The target was a TNase-like domain-containing protein from Rhodobacterales, possibly a single domain of it: MNWRGHAEIKPDSGVGSRETDGRVTHVRDGDTIEVGGRAIRLAALDCAETGTVAGDSATRRMKSLVGGKRVTCSLSGERSYDRWLGSCRLAGGRDIANILLGEGLCTRWR

The starting binder was a nanobody, numbered here sequentially along its chain: QVKLQESGGGLVQPGESLTLSCAVSVRTLSNYLMGWYRQAPGKQREMVASIFSPRRINYLDSVKGRFTVSRDNTKNTVKLQMNSLKPEDTAIYYCNAKYFTSGGIDDYWGQGTQVTVSS

A model of the two together, with the target as the first chain:
Amino acid sequence: MNWRGHAEIKPDSGVGSRETDGRVTHVRDGDTIEVGGRAIRLAALDCAETGTVAGDSATRRMKSLVGGKRVTCSLSGERSYDRWLGSCRLAGGRDIANILLGEGLCTRWR
Amino acid sequence: QVKLQESGGGLVQPGESLTLSCAVSVRTLSNYLMGWYRQAPGKQREMVASIFSPRRINYLDSVKGRFTVSRDNTKNTVKLQMNSLKPEDTAIYYCNAKYFTSGGIDDYWGQGTQVTVSS
């Protein structure tokens, strides 16, 4: 829970991830959020695409859950297009992906 | 107000099957995430299955391969087919409907139906 993250992701010489804190500045869809302007794909989630009822519902839920709030993210150092792969948790320590999975709104990515 | 009515519970032997049904009083069922939850005495309520669409279905790990959730958006019904029932499946089963708004979740519950699996 220490706030000492960096905006830029830098993999180390081995395998590792980096924790970083930031404010959620945008919610792209149910499994992609922007933290400090950086797009993060929540690797555990598979949510329906926007433009479907399920996908729009997932987007609305993510907005209400994290919109404008500070989150702590562990980033893998991998990128997918313009997104960094990772996981994020709320201030209380709850993993954001696990909340949507527990609600049944999205499925776990395999 | 959204109303949910469960039916199909009962007493069965291990290995037997039951089908639970939920009648839902809504105009457009496809707008809702539908789910089945269960609660055994002294335990927390847990999600058993959820369905938004045929490609958006979740199951509790311990029921995968035994339980099948389905929905009929024309008849406004949701079903839970429960096969190979075990004593640990004994619980009150609740139908749940969630509607996601910009401000939160509208969450609706049925009254529950008892499923008892005895040896």
């Amino acid at each position: 829970m220490n706030w000492r993250g960096h905006a830029e992701i830098k993999p180390d010489s081995g395998v590792g991830s980096r924790e970083t804190d930031g404010r959620v500045t945008h919610v792209r869809d149910g499994d992609t959020i922007e933290v400090g302007g950086r797009a993060i794909r929540l690797a555990a989630l598979d949510c329906a695409e926007t433009g479907t009822v399920a996908g729009d519902s997932a987007t609305r839920r993510m907005k209400s859950l994290v919109g404008g709030k500070r989150v702590t993210c562990s980033l893998s150092g991998e990128r997918s297009y313009d997104r960094w792969l990772g996981s994020c948790r709320l201030a209380g320590g709850r993993d954001i992906a696990n909340i949507l999975l527990g609600e049944g709104l999205c499925t776990r990515w395999r | 107000q959204v109303k949910l009515q469960e039916s199909g519970g009962g007493l069965v032997q291990p290995g037997e099957s039951l089908t639970l049904s939920c009648a839902v009083s809504v105009r457009t069922l496809s707008n809702y995430l539908m789910g089945w939850y269960r609660q055994a005495p002294g335990k927390q309520r847990e999600m058993v299955a959820s369905i938004f669409s045929p490609r958006r279905i979740n199951y509790l790990d311990s029921v995968k391969g035994r339980f099948t959730v389905s929905r009929d958006n024309t008849k406004n019904t949701v079903k839970l087919q429960m096969n190979s029932l075990k004593p640990e499946d004994t619980a009150i089963y609740y139908c749940n409907a969630k509607y996601f708004t910009s401000g939160g979740i509208d969450d609706y519950w049925g009254q529950g139906t008892q499923v008892t699996v005895s040896s």

The site on the target combined a helical face bearing V53, A54, S57, R60 and R61 with loops at D46 to A48 and G104 to T107. Every structure and binding change below came from a computational model, and none was measured. Each mutant was compared with the template, meaning the best design up to that point.

The first substitution was T101->G, in the binder's CDR3, where threonine only grazed the target's R60. Predicted binding favored the mutant, which became the template. Glycine touched R60 just as lightly, so the gain may have come from reduced crowding or a backbone freer to bend.

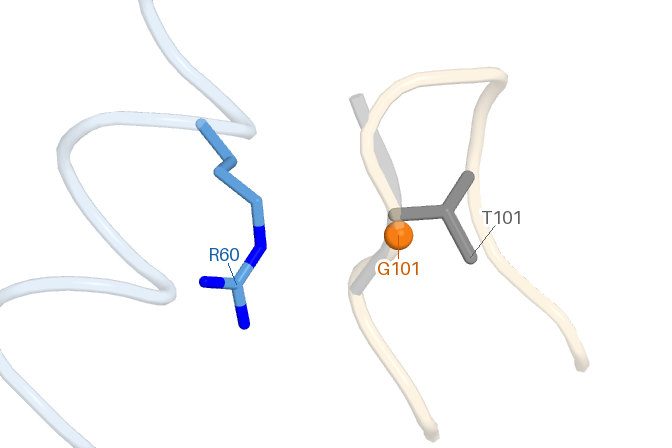
T101->G beside the target's R60, with the old side chain in gray, the new one in orange and target residues in blue. Only one of the repeated predictions is pictured each time, with dashes for its possible hydrogen bonds; a bond that most other predictions lack is treated as absent in the text.

In CDR2, F52->I replaced a ring that lay against the target's V53, A54, S57 and L105. The modelled hold loosened. Isoleucine reached only A54, and although the binder's R56 picked up contacts nearby, they apparently could not make up for the broad aromatic surface.

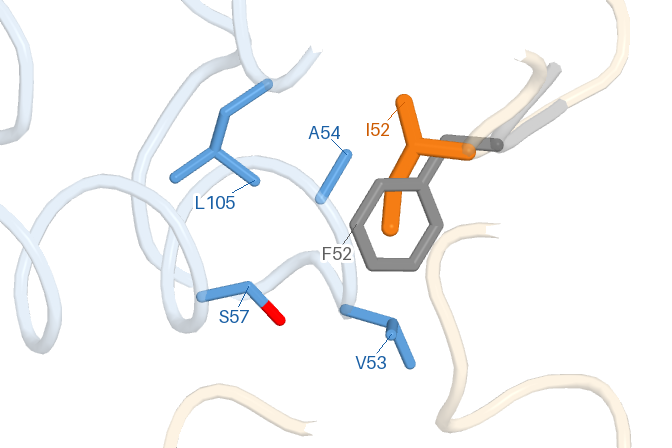
F52->I with the target's V53, A54, S57 and L105.

N31->D, R56->H and S102->G came together. N31, in CDR1, brushed the target's V53, and S102, in CDR3, brushed its R60 and S64. R56, in CDR2, made a salt bridge and a backbone hydrogen bond with the target's D46 and rested on C47 and A48. Computationally, this mutant bound comparably to the template, which stayed in place. Histidine kept only the A48 contact, aspartate still brushed V53 and glycine made no steady contact, suggesting that R56's salt bridge was dispensable, at least in this combination.

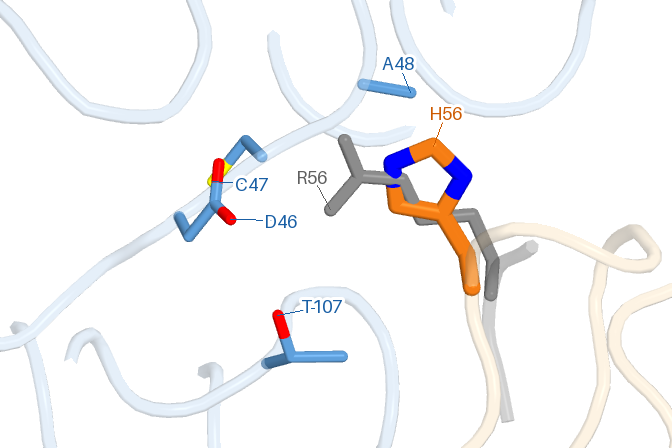
R56->H with the target's D46, C47, A48 and T107.

G101->E put an acidic side chain where the binder's glycine skimmed the target's R60. In predicted binding, the template won by a wide margin. The mutant had no reliable docked arrangement, so there was no evidence that glutamate could pair with the arginine.

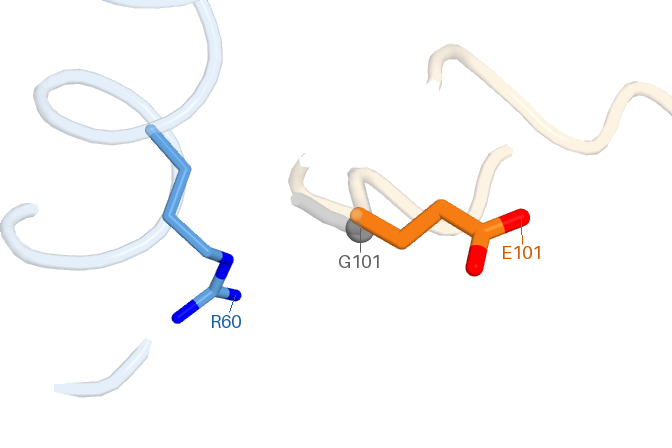
G101->E beside the target's R60.

G101->W placed a large aromatic ring at the same lightly touching position. The computed grip became much weaker, and the model again could not place the binder with confidence. Trouble with both an acid and a ring hinted at limited room or a need for glycine's flexibility.

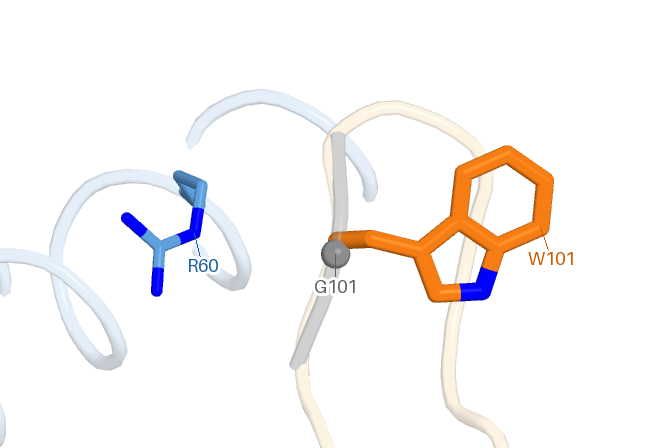
G101->W beside the target's R60.

N31->K changed the CDR1 asparagine that brushed the target's V53. The lysine mutant was predicted to bind far less well than the template. It still only brushed V53, so the contacts offered no explanation, though added positive charge may sit badly near the target's R60 and R61.

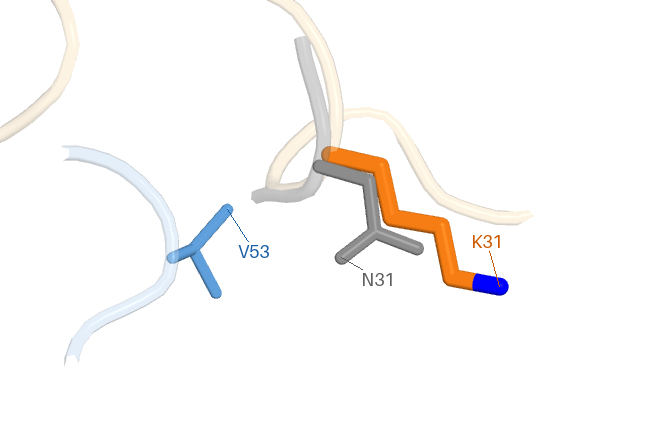
N31->K beside the target's V53.

N31->D tested the opposite charge at that glancing contact, this time alone. Against the template, predicted binding was a tie, and N31 stayed. Aspartate brushed V53 as before, and was probably tolerated because it is close to asparagine in size and shape.

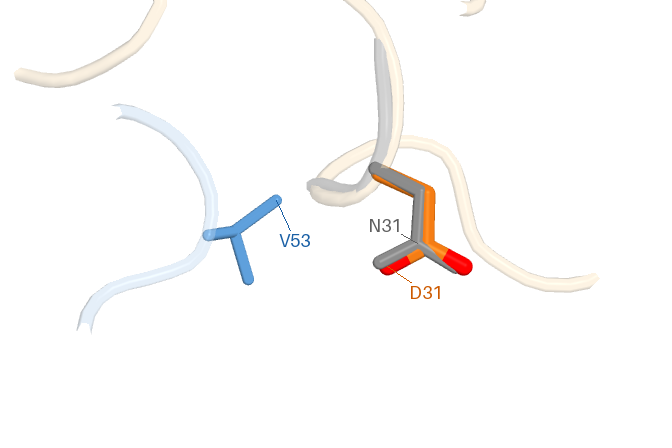
N31->D beside the target's V53.

G101->D brought a shorter acid to the CDR3 glycine at the edge of the target's R60. The modelled hold was much looser. Aspartate barely reached R60 and formed no salt bridge, consistent with a position where a side chain costs more than it returns.

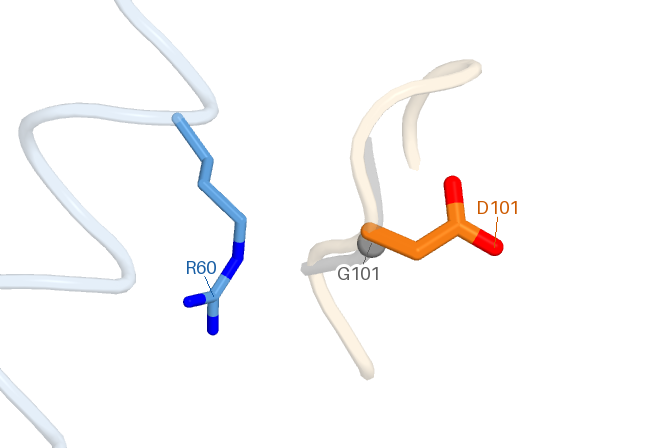
G101->D beside the target's R60.

The next mutant combined S30->G, R56->K and G101->N. The binder's S30, in CDR1, grazed the target's V53, while R56 engaged D46, C47 and A48, and G101 skimmed R60. Computationally, it compared very unfavorably with the template and had no trustworthy pose. Losing G101 was a plausible cause, given the earlier results there, but the substitutions could not be separated.

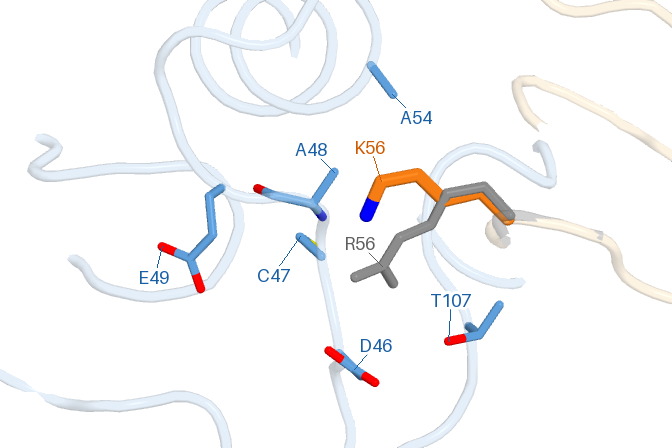
R56->K, laid onto the template's pose, with the target's D46, C47, A48, E49, A54 and T107.

F100->I altered a CDR3 residue whose ring packed against the target's S57, R61 and L105 while its backbone hydrogen-bonded to R60. The predicted advantage went heavily to the template. No convincing complex emerged, perhaps because a short, branched side chain could not cover the surface that the flat ring had spanned.

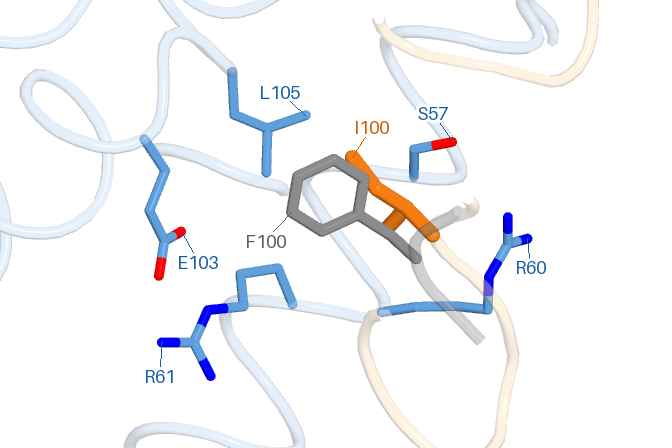
F100->I, laid onto the template's pose, with the target's S57, R60, R61, E103 and L105.

F100->Y added a hydroxyl to that same ring on the target's S57, R61 and L105. The computed hold tightened, and this mutant, still carrying G101, became the template. Tyrosine preserved the packing and the backbone bond to R60 while adding a hydrogen bond to the target's E103. That bond was the likely source of the gain, since a carboxylate is a good partner for a tyrosine hydroxyl.

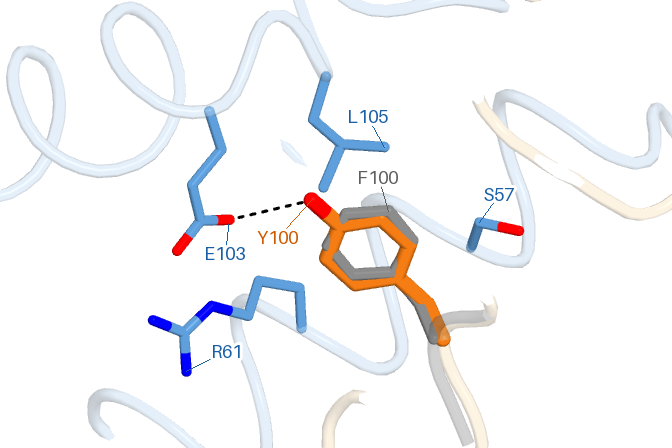
F100->Y with the target's S57, R61, E103 and L105.

N31->S, F52->I and S102->E were then combined. The binder's N31 and S102 had lightly touched the target's V53 and R60, respectively, and F52 had covered V53, A54, S57 and L105. The mutant was predicted to bind far worse than the template. Serine still grazed V53 and glutamate settled against R60, but isoleucine reached only A54. The binder's M47 and S50 also lost contact with the target's G104, and its N58 with T107. F52->I was the natural suspect, though this mutant alone could not establish that.

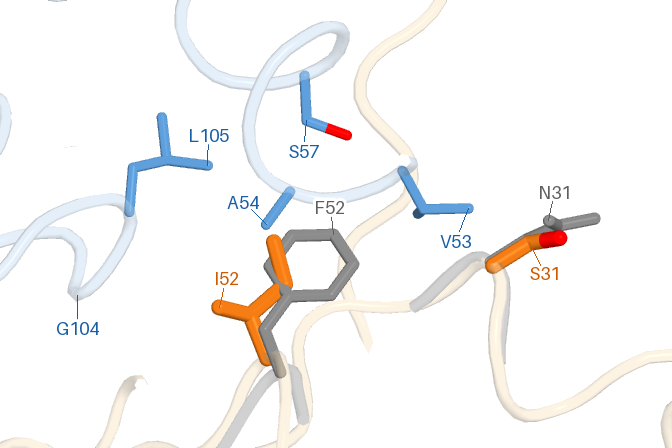
F52->I and N31->S with the target's V53, A54, S57, G104 and L105.

F52->I was next made alone on the Y100 template, removing the ring from the target's V53, A54, S57 and L105. Predicted binding strongly favored the template. Again isoleucine touched only A54, and the binder's M47 and S50 let go of the target's G104. This substitution was thus enough for a large loss, suggesting that the ring also helped seat its neighbors against the target loop.

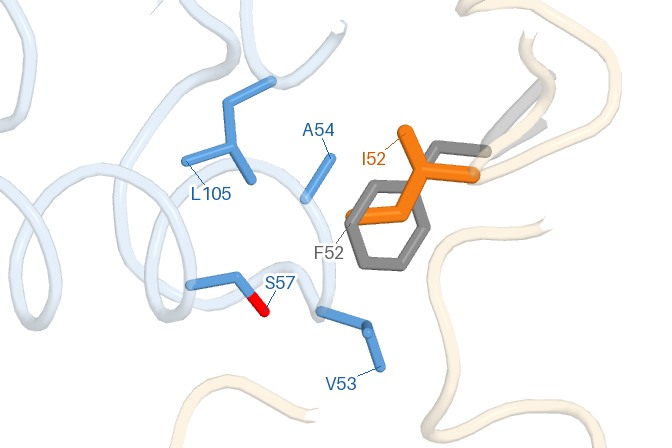
F52->I with the target's V53, A54, S57 and L105.

S30->V swapped the small polar CDR1 residue that grazed the target's V53 for a branched hydrophobic one. The modelled grip weakened. Valine made the same marginal contact, so it gained no real packing, and the contacts left the loss unexplained.

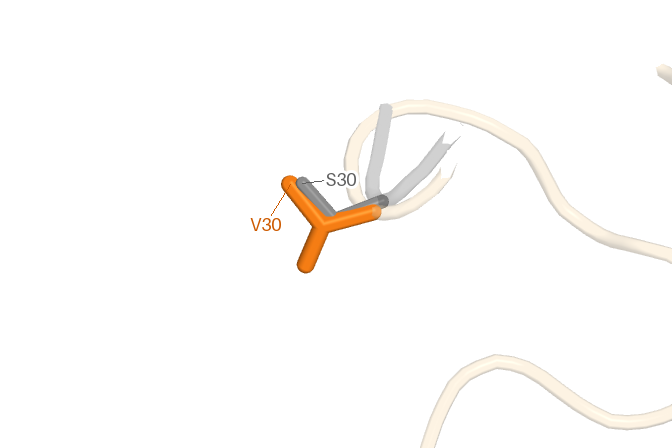
S30->V, with no target residue close enough to be drawn.

F52->L, R56->L and I105->Q changed both CDR2 and CDR3. The binder's F52 had covered the patch around the target's A54 and L105, R56 had paired with D46, and I105 had leaned on R61. In the calculation, this mutant bound far less favorably than the template. Its placement was too uncertain to read contacts from. Losing the ring at 52 may have contributed, but no single substitution could be blamed.

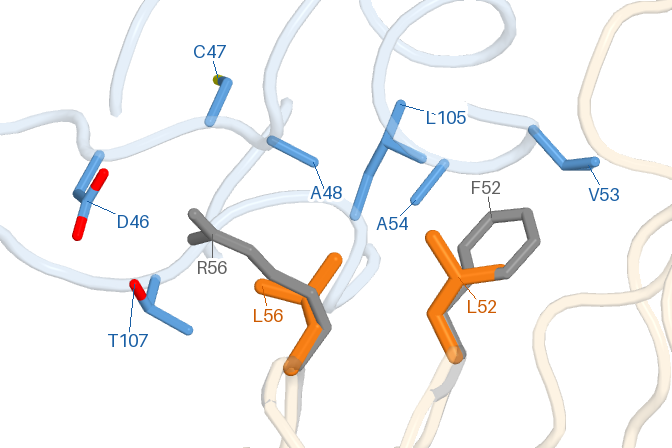
R56->L and F52->L, laid onto the template's pose, with the target's D46, C47, A48, V53, A54, L105 and T107.

Another mutant carried L33->M, S50->T and Y100->G. The binder's L33, in CDR1, had rested on the target's G104 and L105, and S50, in CDR2, had hydrogen-bonded to the G104 backbone. Y100 had contacted S57, R60, R61, E103 and L105. The template came out far ahead in predicted binding, and the mutant found no dependable pose. Removing the tyrosine ring probably hurt, although the other substitutions may have too.

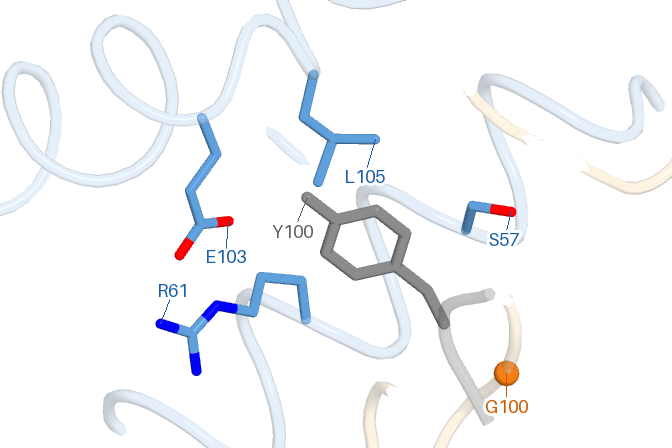
Y100->G, laid onto the template's pose, with the target's S57, R61, E103 and L105.

R56->V, S102->E and D106->E were made together. The binder's R56 had engaged the target's D46, C47 and A48, S102 had grazed R60, and D106, in CDR3, had no steady contact. The predicted hold tightened, and this mutant became the template. Valine packed on the target's C106, while the binder's neighboring R55 took over the salt bridge to D46. E102 lay against the target's R60, and E106 remained without a steady partner. The binder's S50 and N58 lost their hydrogen bonds to the target's G104 backbone. New packing, with the charge pair retained, may have outweighed those losses, but the credit belonged to the combination.

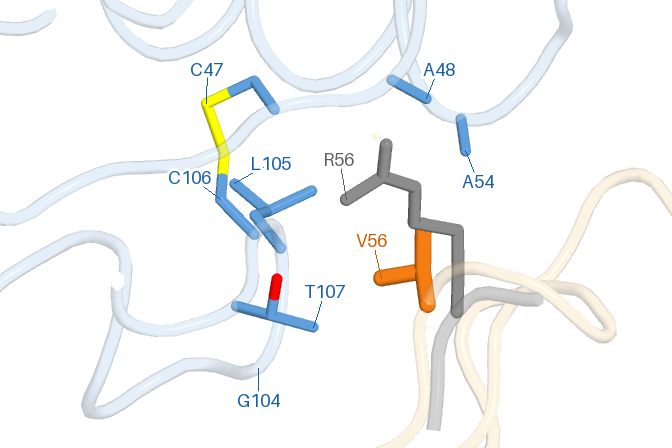
R56->V with the target's C47, A48, A54, G104, L105, C106 and T107.

That mutant was the best design overall. It carried V56, Y100, G101, E102 and E106, had a confidently modelled interface, and was predicted to bind far better than the starting nanobody: QVKLQESGGGLVQPGESLTLSCAVSVRTLSNYLMGWYRQAPGKQREMVASIFSPRVINYLDSVKGRFTVSRDNTKNTVKLQMNSLKPEDTAIYYCNAKYYGEGGIEDYWGQGTQVTVSS

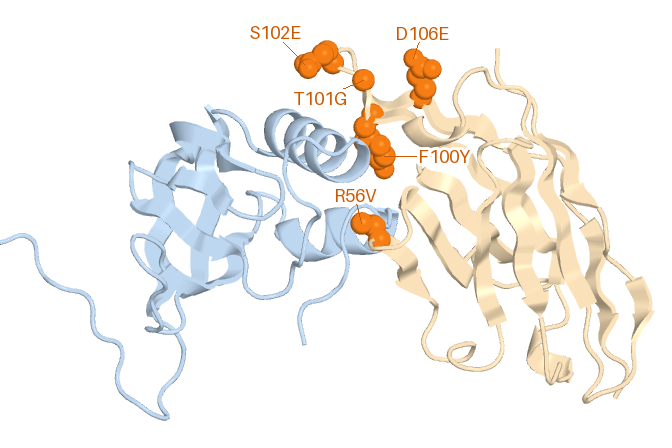
The final complex, with the target in pale blue, the binder in pale orange and side chains that differ from the start as orange spheres.

For this target, the predictions favored aromatic rings at binder positions 52 and 100, both resting on the target's S57 and L105. Phenylalanine at 52 also covered V53 and A54, while tyrosine at 100 lay against R61 and hydrogen-bonded to E103. Next to it, position 101 did best as glycine.

Around that core, the best design used hydrophobic L33 on the target's G104 and L105, V56 on C106 and I105 on R61. Its R55 paired with the target's D46, N58 hydrogen-bonded to the C106 backbone, and E102 lay against R60. These supporting choices were less certain, as none was tested alone. The predictions argued against trading either ring for isoleucine, putting an acidic or bulky side chain at 101, or placing lysine at 31 or valine at 30.